A proline on a helix, flanked by a methionine and a threonine, is the most distinctive residue of this site on the SCP2 sterol-binding domain-containing protein from Streptomyces. The binder is a 71-residue miniprotein. Every structure here is a prediction, and every statement about binding is drawn from those models rather than from experiment.

Target sequence: MDQIANGRIYVAIFSSPEAAEEIFGKLFGILRDDEEFTSRLRKHHMSVRLTQTDPDCRIYISADELVIGSAAPEQATITIRMSSDTAHALWLGKLMMPTAIATRKVRIQGKVARVLDLVPILRPAFDRYPDIAKQAGLPV

Starting binder: DEEEEEELSEEQLAFFKEVVELAEKYAEKYSKRNKDPGRVEDKFNFFAALVADGRFKNYDEARKAAKEFFQ

The proline is the target's Pro98. The binder's first two helices lie against it and the nearby Ile101, Ala102, Leu116 and Val119, while an acidic N-terminal loop reaches toward the target's Gln109. Each variant is made from the current lead, initially the starting binder, and its substitutions are kept only if predicted binding improves. Substitutions always refer to the binder.

## Variant 1: K17W and A52I

With K17W and A52I, computed binding goes down sharply. In the current lead, Lys17 on helix 1 rests against the target's Ala102, and Ala52 on helix 2 against its Val112 and Ala113. The variant cannot be placed reliably on the target. Both replacements add bulk, so crowding is plausible, but either could be responsible.

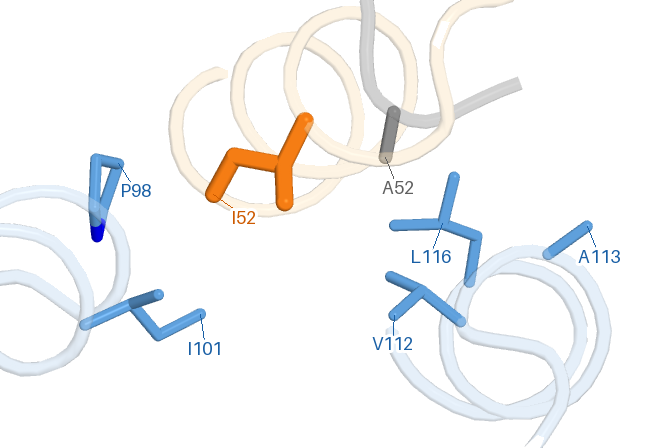
A52I beside the target's Val112, Ala113 and Leu116, with the old side chain in gray, the new one in orange and target residues in blue. Here and below, any dashes link polar atoms that lie close in one sampled model; the text follows the consensus of the predictions, so the two can differ.

## Variant 2: L13F, G38L and N45A

The combination of L13F, G38L and N45A is expected to be a much weaker binder. Leu13 originally meets the target's Ile101 and Arg104, Gly38 only grazes its Arg123, and Asn45 fits among its Pro98, Val119 and Pro120. No dependable binding arrangement emerges. Alanine may leave a gap at position 45, though the three effects cannot be separated.

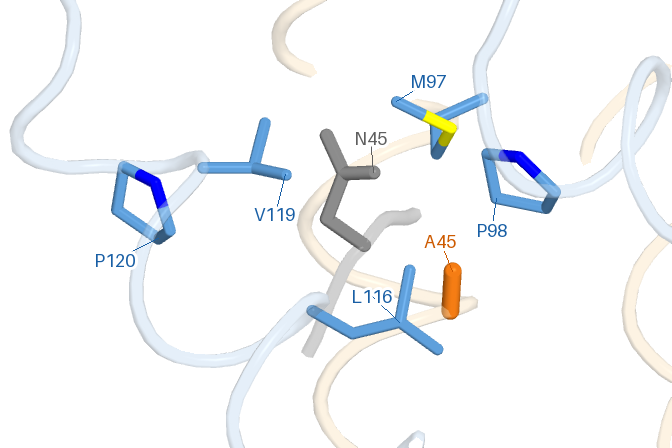
N45A with the target's Pro98, Leu116, Val119 and Pro120.

## Variant 3: E10R and E41D

Computed binding goes down with E10R and E41D. Glu10 on helix 1 forms a salt bridge with the target's Arg104, whereas Arg10 finds no lasting partner. Asp41 keeps the contact that Glu41 has with the target's Met96, but the binder's Ala48 and Ala49 lose theirs with Leu116 and Ala113, respectively. Putting a positive charge near Arg104 is a possible cause, although it is not tested alone.

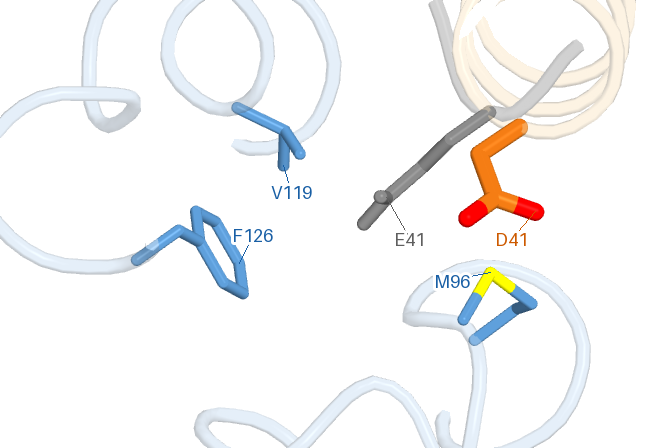
E41D near the target's Met96, Val119 and Phe126.

## Variant 4: F16V and D53E

F16V with D53E gives what is expected to be a far weaker binder. Phe16 on helix 1 spans the target's Pro98, Ile101, Ala102 and Leu116, while Asp53 on helix 2 touches its Ala113. The variant's position on the target is uncertain. Valine probably cannot fill the hydrophobic space that the ring occupies, though D53E may contribute.

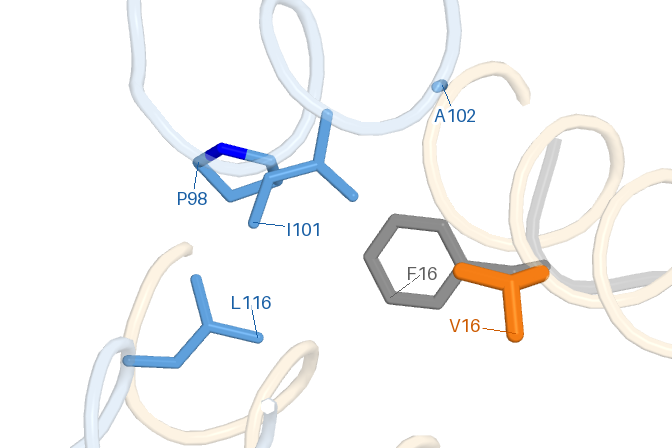
F16V among the target's Pro98, Ile101, Ala102 and Leu116, with the variant laid onto the earlier design's pose.

## Variant 5: N45F

On its own, N45F makes computed binding go down steeply. Asn45 sits on helix 2 against the target's Pro98, Val119 and Pro120, and with phenylalanine there the model settles on no trustworthy complex. Although these neighbors are nonpolar, the space between them seems too tight for a ring. Together with variant 2, this suggests a need for a side chain of about asparagine's size.

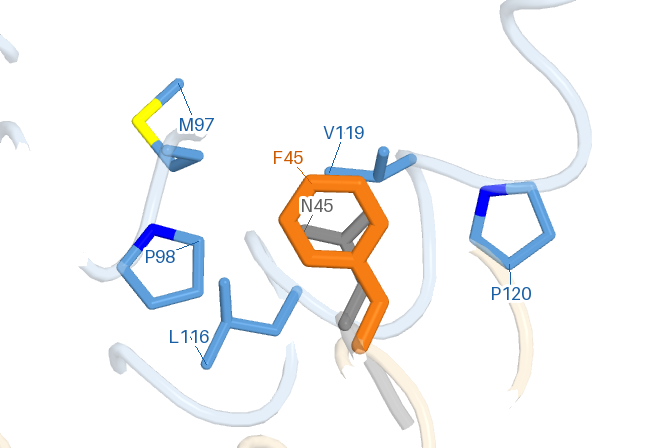
N45F with the target's Pro98, Leu116, Val119 and Pro120.

## Variant 6: E7R and F44Y

For E7R and F44Y together, computed binding goes down a long way. In the binder's loop, position 7 shifts from the target's Gln109 to its Gly110. Tyr44 keeps the packing of Phe44 on the target's Met96 and Pro98 and adds a hydrogen bond to Thr99, while the binder's Ala48 loses Leu116. These modest changes do not readily explain so large a drop, but they show that an extra hydrogen bond is no guarantee of improvement.

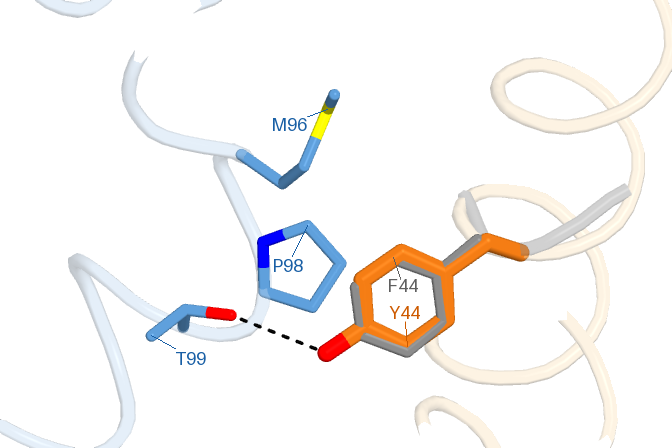
F44Y beside the target's Met96, Pro98 and Thr99.

## Variant 7: A49E and D53I

The variant carrying A49E and D53I is expected to be a much weaker binder. On helix 2, Ala49 lies against the target's Ala113 and Leu116, and Asp53 also touches Ala113. Afterward, no convincing docked structure remains. Glutamate may be too long and too charged for the close nonpolar contact at position 49, although the loss of Asp53 could matter too.

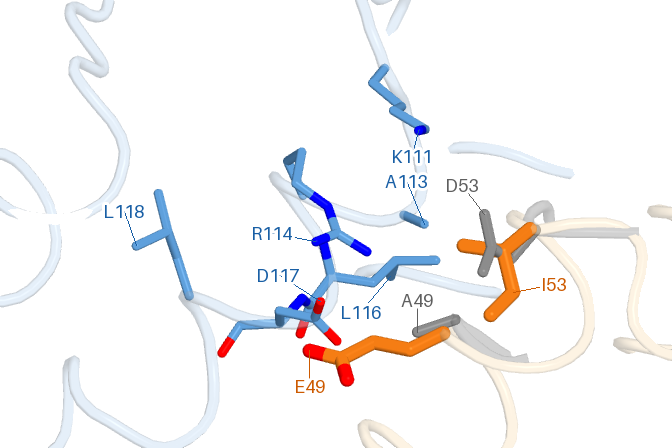
A49E and D53I near the target's Ala113, Arg114, Leu116 and Asp117, with the variant overlaid on the earlier design's pose.

## Variant 8: F16L and D42E

Computed binding goes down heavily with F16L and D42E. Leu16 still reaches the target's Ile101 and Ala102, but not Pro98 or Leu116 as Phe16 does. Glu42 gives up the contact of Asp42 with the target's Pro120. The binder's Leu13 also loses Arg104, and its Ala48 loses Leu116. As in variant 4, a smaller residue at position 16 probably underfills the patch, but again a second substitution clouds the comparison.

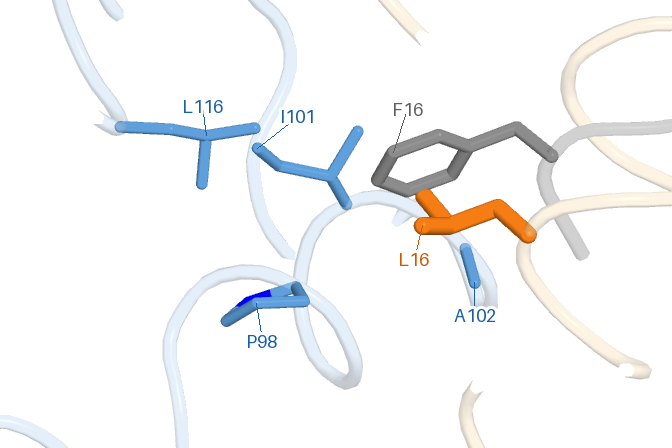
F16L among the target's Pro98, Ile101, Ala102 and Leu116.

## Variant 9: L13Y

With L13Y alone, the design is expected to be a stronger binder. Leu13 on helix 1 packs against the target's Ile101 and Arg104. Tyr13 instead lies against Ala102 and Arg104 and hydrogen bonds to the backbone of Ala102. A flat ring can rest along an arginine side chain, so the gain may come from packing, from the hydrogen bond or from both. This variant becomes the current lead.

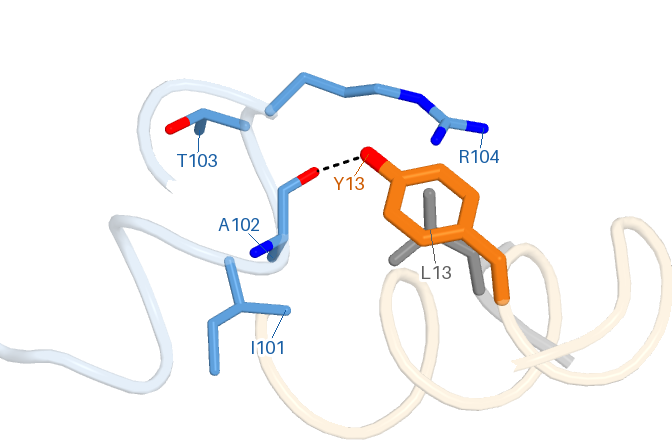
L13Y next to the target's Ile101, Ala102 and Arg104.

## Variant 10: E7D and G38H

Computed binding goes up with E7D and G38H. Glu7 only brushes the target's Ile108, Gln109 and Gly110, whereas the shorter Asp7 packs against Gln109 and hydrogen bonds to the Gly110 backbone. On helix 2, Gly38 has no consistent partner, but His38 both rests on the target's Arg123 and hydrogen bonds to it. The binder's Glu24 also gains packing on Thr99. Either substitution could help secure an edge of the interface, and both are carried forward.

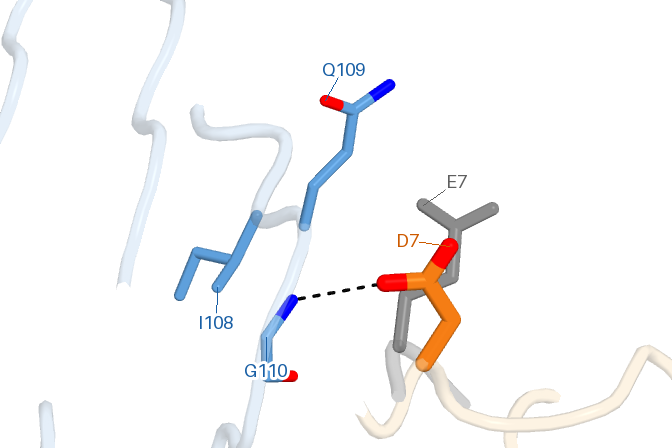
E7D beside the target's Ile108, Gln109 and Gly110.

## Variant 11: Y13F and D42Q

Y13F paired with D42Q is expected to be a stronger binder. Phe13 gives up the hydrogen bond to the target's Ala102 but adds Ile101 to its packing on Ala102 and Arg104. Gln42 stays on the target's Pro120 without the salt bridge that Asp42 makes to Arg123. The binder's His38 moves its hydrogen bond from Arg123 to Asp127, and its Glu41 picks up Val119.

Both substitutions enter the current lead. The tyrosine hydroxyl appears dispensable, and the drop in variant 2, which also has Phe13, now looks more likely to stem from G38L or N45A.

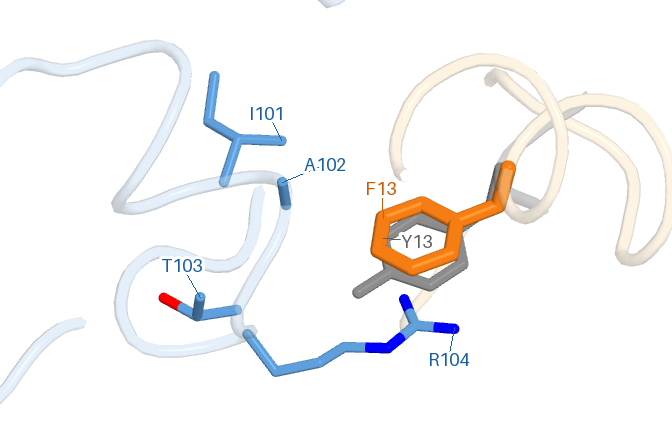
Y13F next to the target's Ile101, Ala102 and Arg104.

## Variant 12: E24K and A48F

With E24K and A48F, computed binding goes down markedly. Glu24 on helix 1 packs on the target's Thr99 and hydrogen bonds to it, while Lys24 scarcely reaches it. Ala48 on helix 2 touches the target's Pro98 and Leu116, but Phe48 keeps only Pro98. New contacts from the binder's Phe16 to Pro98 and from its Asp36 to Arg123 do not compensate. The lost hydrogen bond and a ring wedging the helix away are both plausible causes.

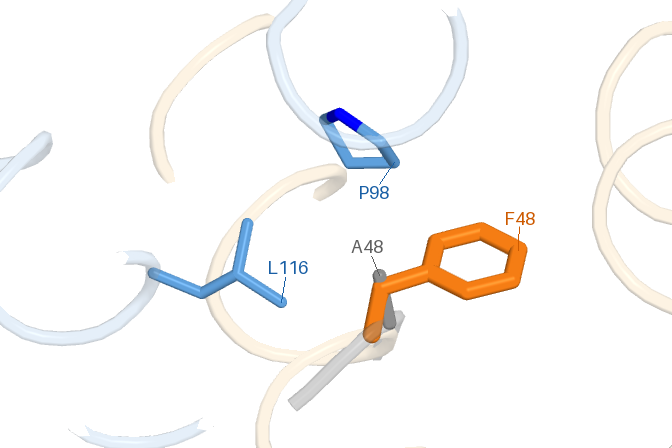
A48F with the target's Pro98 and Leu116.

## Variant 13: E4D

E4D leaves computed binding about the same. Glu4, in the N-terminal loop, has no stable contact with the target, and Asp4 merely skims its Gln109. Shortening a mostly free side chain while keeping its charge seems to matter little, and the current lead keeps Glu4.

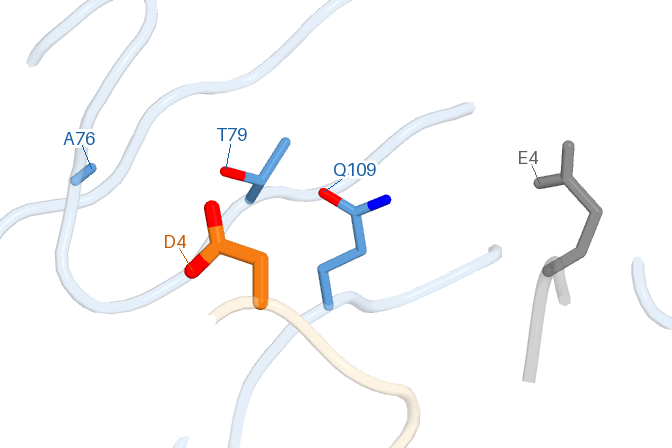
E4D with the target's Ala76, Thr79 and Gln109, with the old binder laid onto the new pose.

## Variant 14: F13W and E41N

The design with F13W and E41N is expected to bind about as well as the current lead. Trp13 keeps the target's Ile101 but loses Ala102 and Arg104. Asn41 only just reaches the target's Met96, Val119 and Phe126, against which Glu41 packs. Meanwhile the binder's Val40 gains Met96 and its Asn45 gains Pro120, which may offset the losses. Neither substitution is kept.

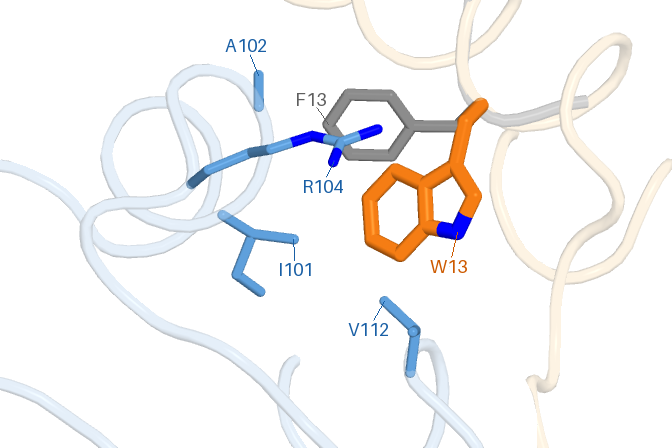
F13W among the target's Ile101, Ala102, Arg104 and Val112.

## Variant 15: F44M and A48E

F44M and A48E together are expected to make a far weaker binder. Phe44 covers the target's Met96 and Pro98, and Ala48, one helical turn along, meets its Pro98 and Leu116. The variant has no well-defined place on the target. Losing the ring and pushing a carboxylate into a nonpolar patch could each be costly.

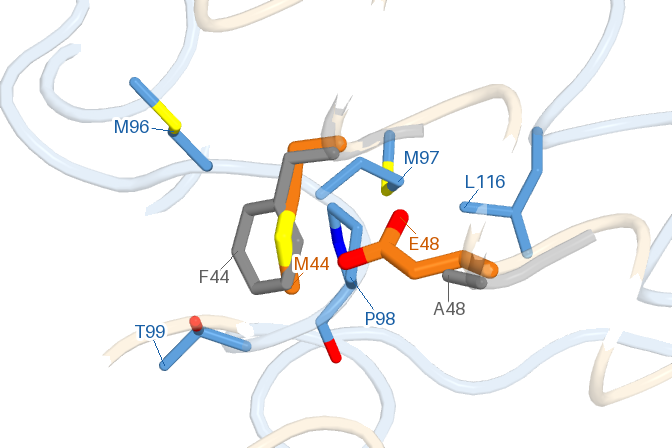
A48E and F44M near the target's Met96, Pro98 and Leu116, with the variant superposed on the earlier design's pose.

## Variant 16: F44K

Computed binding goes down sharply with F44K alone. Lys44 hardly touches the target's Met96 and Pro98, where Phe44 packs. The damage spreads: the binder's Glu24 loses its packing on Thr99, His38 its hydrogen bond to Asp127 and Glu41 its contact with Val119, while Asp53 gains Ala113. A flexible, charged side chain appears unable to replace the nonpolar ring that seats helix 2.

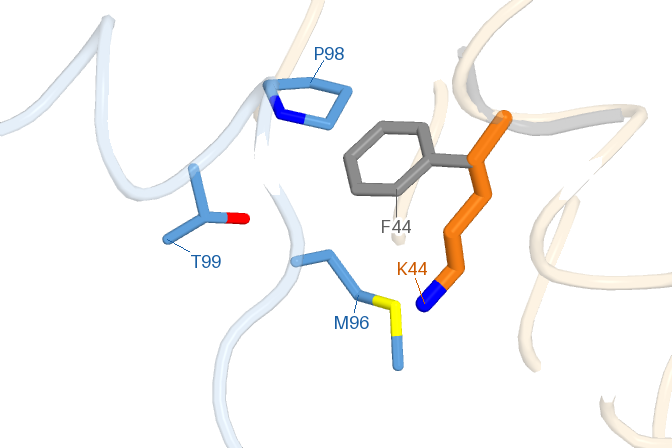
F44K beside the target's Met96, Pro98 and Thr99.

## Variant 17: D7P and E41K

With D7P and E41K, computed binding is essentially unchanged. In the current lead, Asp7 packs on the target's Lys111 and Val112, with a salt bridge to the former and a hydrogen bond to the backbone of the latter. Pro7 only grazes Gly110. Lys41 keeps the packing on the target's Met96, Val119 and Phe126 despite the reversed charge, and the binder's Asn45 gains Leu116 and Pro120. Losses and gains may cancel, and the current lead stands.

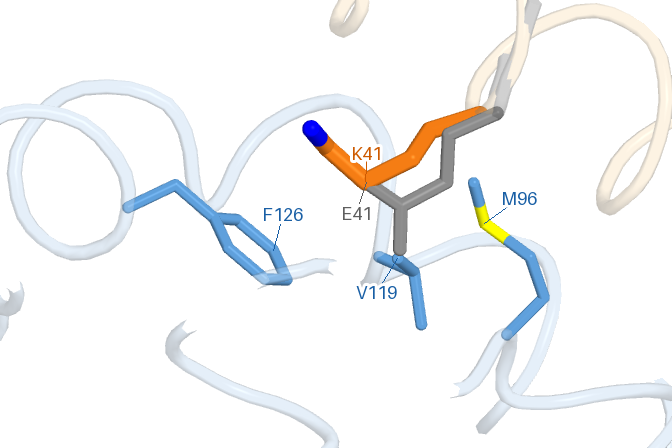
E41K against the target's Met96, Val119 and Phe126.

## Variant 18: V20E

The single substitution V20E is expected to give a much weaker binder. Val20 on helix 1 nestles against the target's Pro98 and Ala102, and with glutamate there the complex cannot be modelled with confidence. The likely reason is the cost of burying a charge against side chains that cannot pair with it.

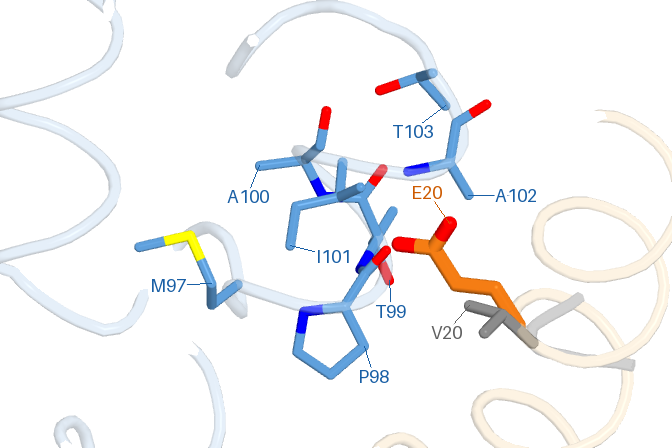
V20E near the target's Pro98, Thr99 and Ala102, with the variant placed on the earlier design's pose.

## Variant 19: E4D, E6G and E41R

Computed binding goes up with E4D, E6G and E41R. The backbone of Asp4 hydrogen bonds to the target's Arg104, where Glu4 has no regular contact. Glu6 only brushes the target's Gly110, but Gly6 forms a backbone-to-backbone hydrogen bond with Ile108. The binder's Glu3 also bonds through its backbone to Arg104, and its Glu5 packs on Arg107 and bonds to the Ile108 backbone. Arg41 retains the packing on the target's Met96, Val119 and Phe126.

Since E4D alone changes little, glycine's flexibility may be what lets the loop settle along the target's strand, though no variant isolates it. All three substitutions are kept.

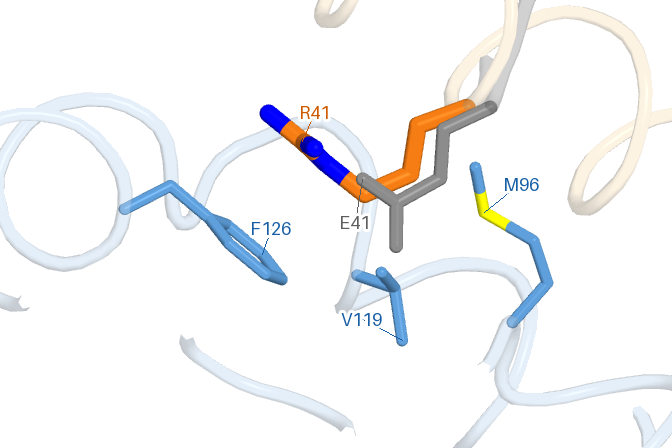
E41R against the target's Met96, Val119 and Phe126.

## The resulting design

Variant 19 is the best design overall. It is expected to be a far stronger binder than the start, and its interface is predicted with confidence. It carries E4D, E6G, E7D, L13F, G38H, E41R and D42Q.

Final binder: DEEDEGDLSEEQFAFFKEVVELAEKYAEKYSKRNKDPHRVRQKFNFFAALVADGRFKNYDEARKAAKEFFQ

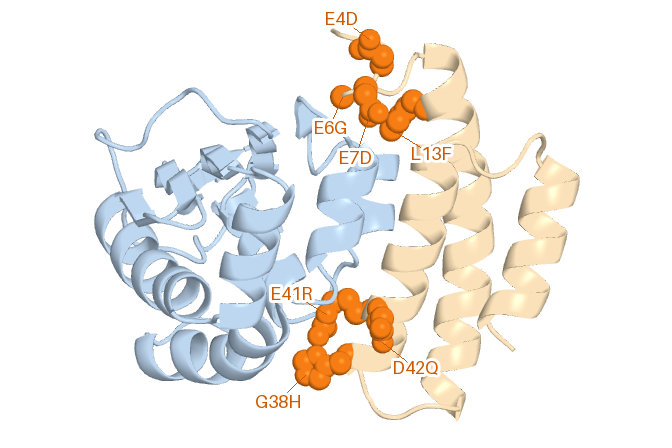
The whole final complex, with the target in pale blue, the binder in pale orange and the side chains that differ from the start as orange spheres.

## What this target wants

The predictions favor a closely fitted, largely nonpolar center around the target's Pro98, Ile101, Ala102 and Leu116. On the binder, that means phenylalanine at 16 and 44, valine at 20, a compact asparagine at 45 and alanines at 48, 49 and 52. The evidence is most direct for positions 20, 44 and 45, since the others change only in combination.

The modelled gains come at the rim. Position 13 suits phenylalanine or tyrosine against the target's Ala102 and Arg104. His38 reaches the target's Arg123 and Asp127, Gln42 covers Pro120, and Glu24 hydrogen bonds to Thr99. Position 41 accepts long side chains of either charge across the target's Met96, Val119 and Phe126. The favored N-terminal loop is acidic and contains Gly6, pairing with the target's backbone at Ile108 and Gly110 while Glu5 forms salt bridges to Arg104 and Arg107.

The predictions argue against putting charge into the nonpolar center, shrinking its aromatic rings, or adding bulk where Asn45 and the alanines already lie close to the target.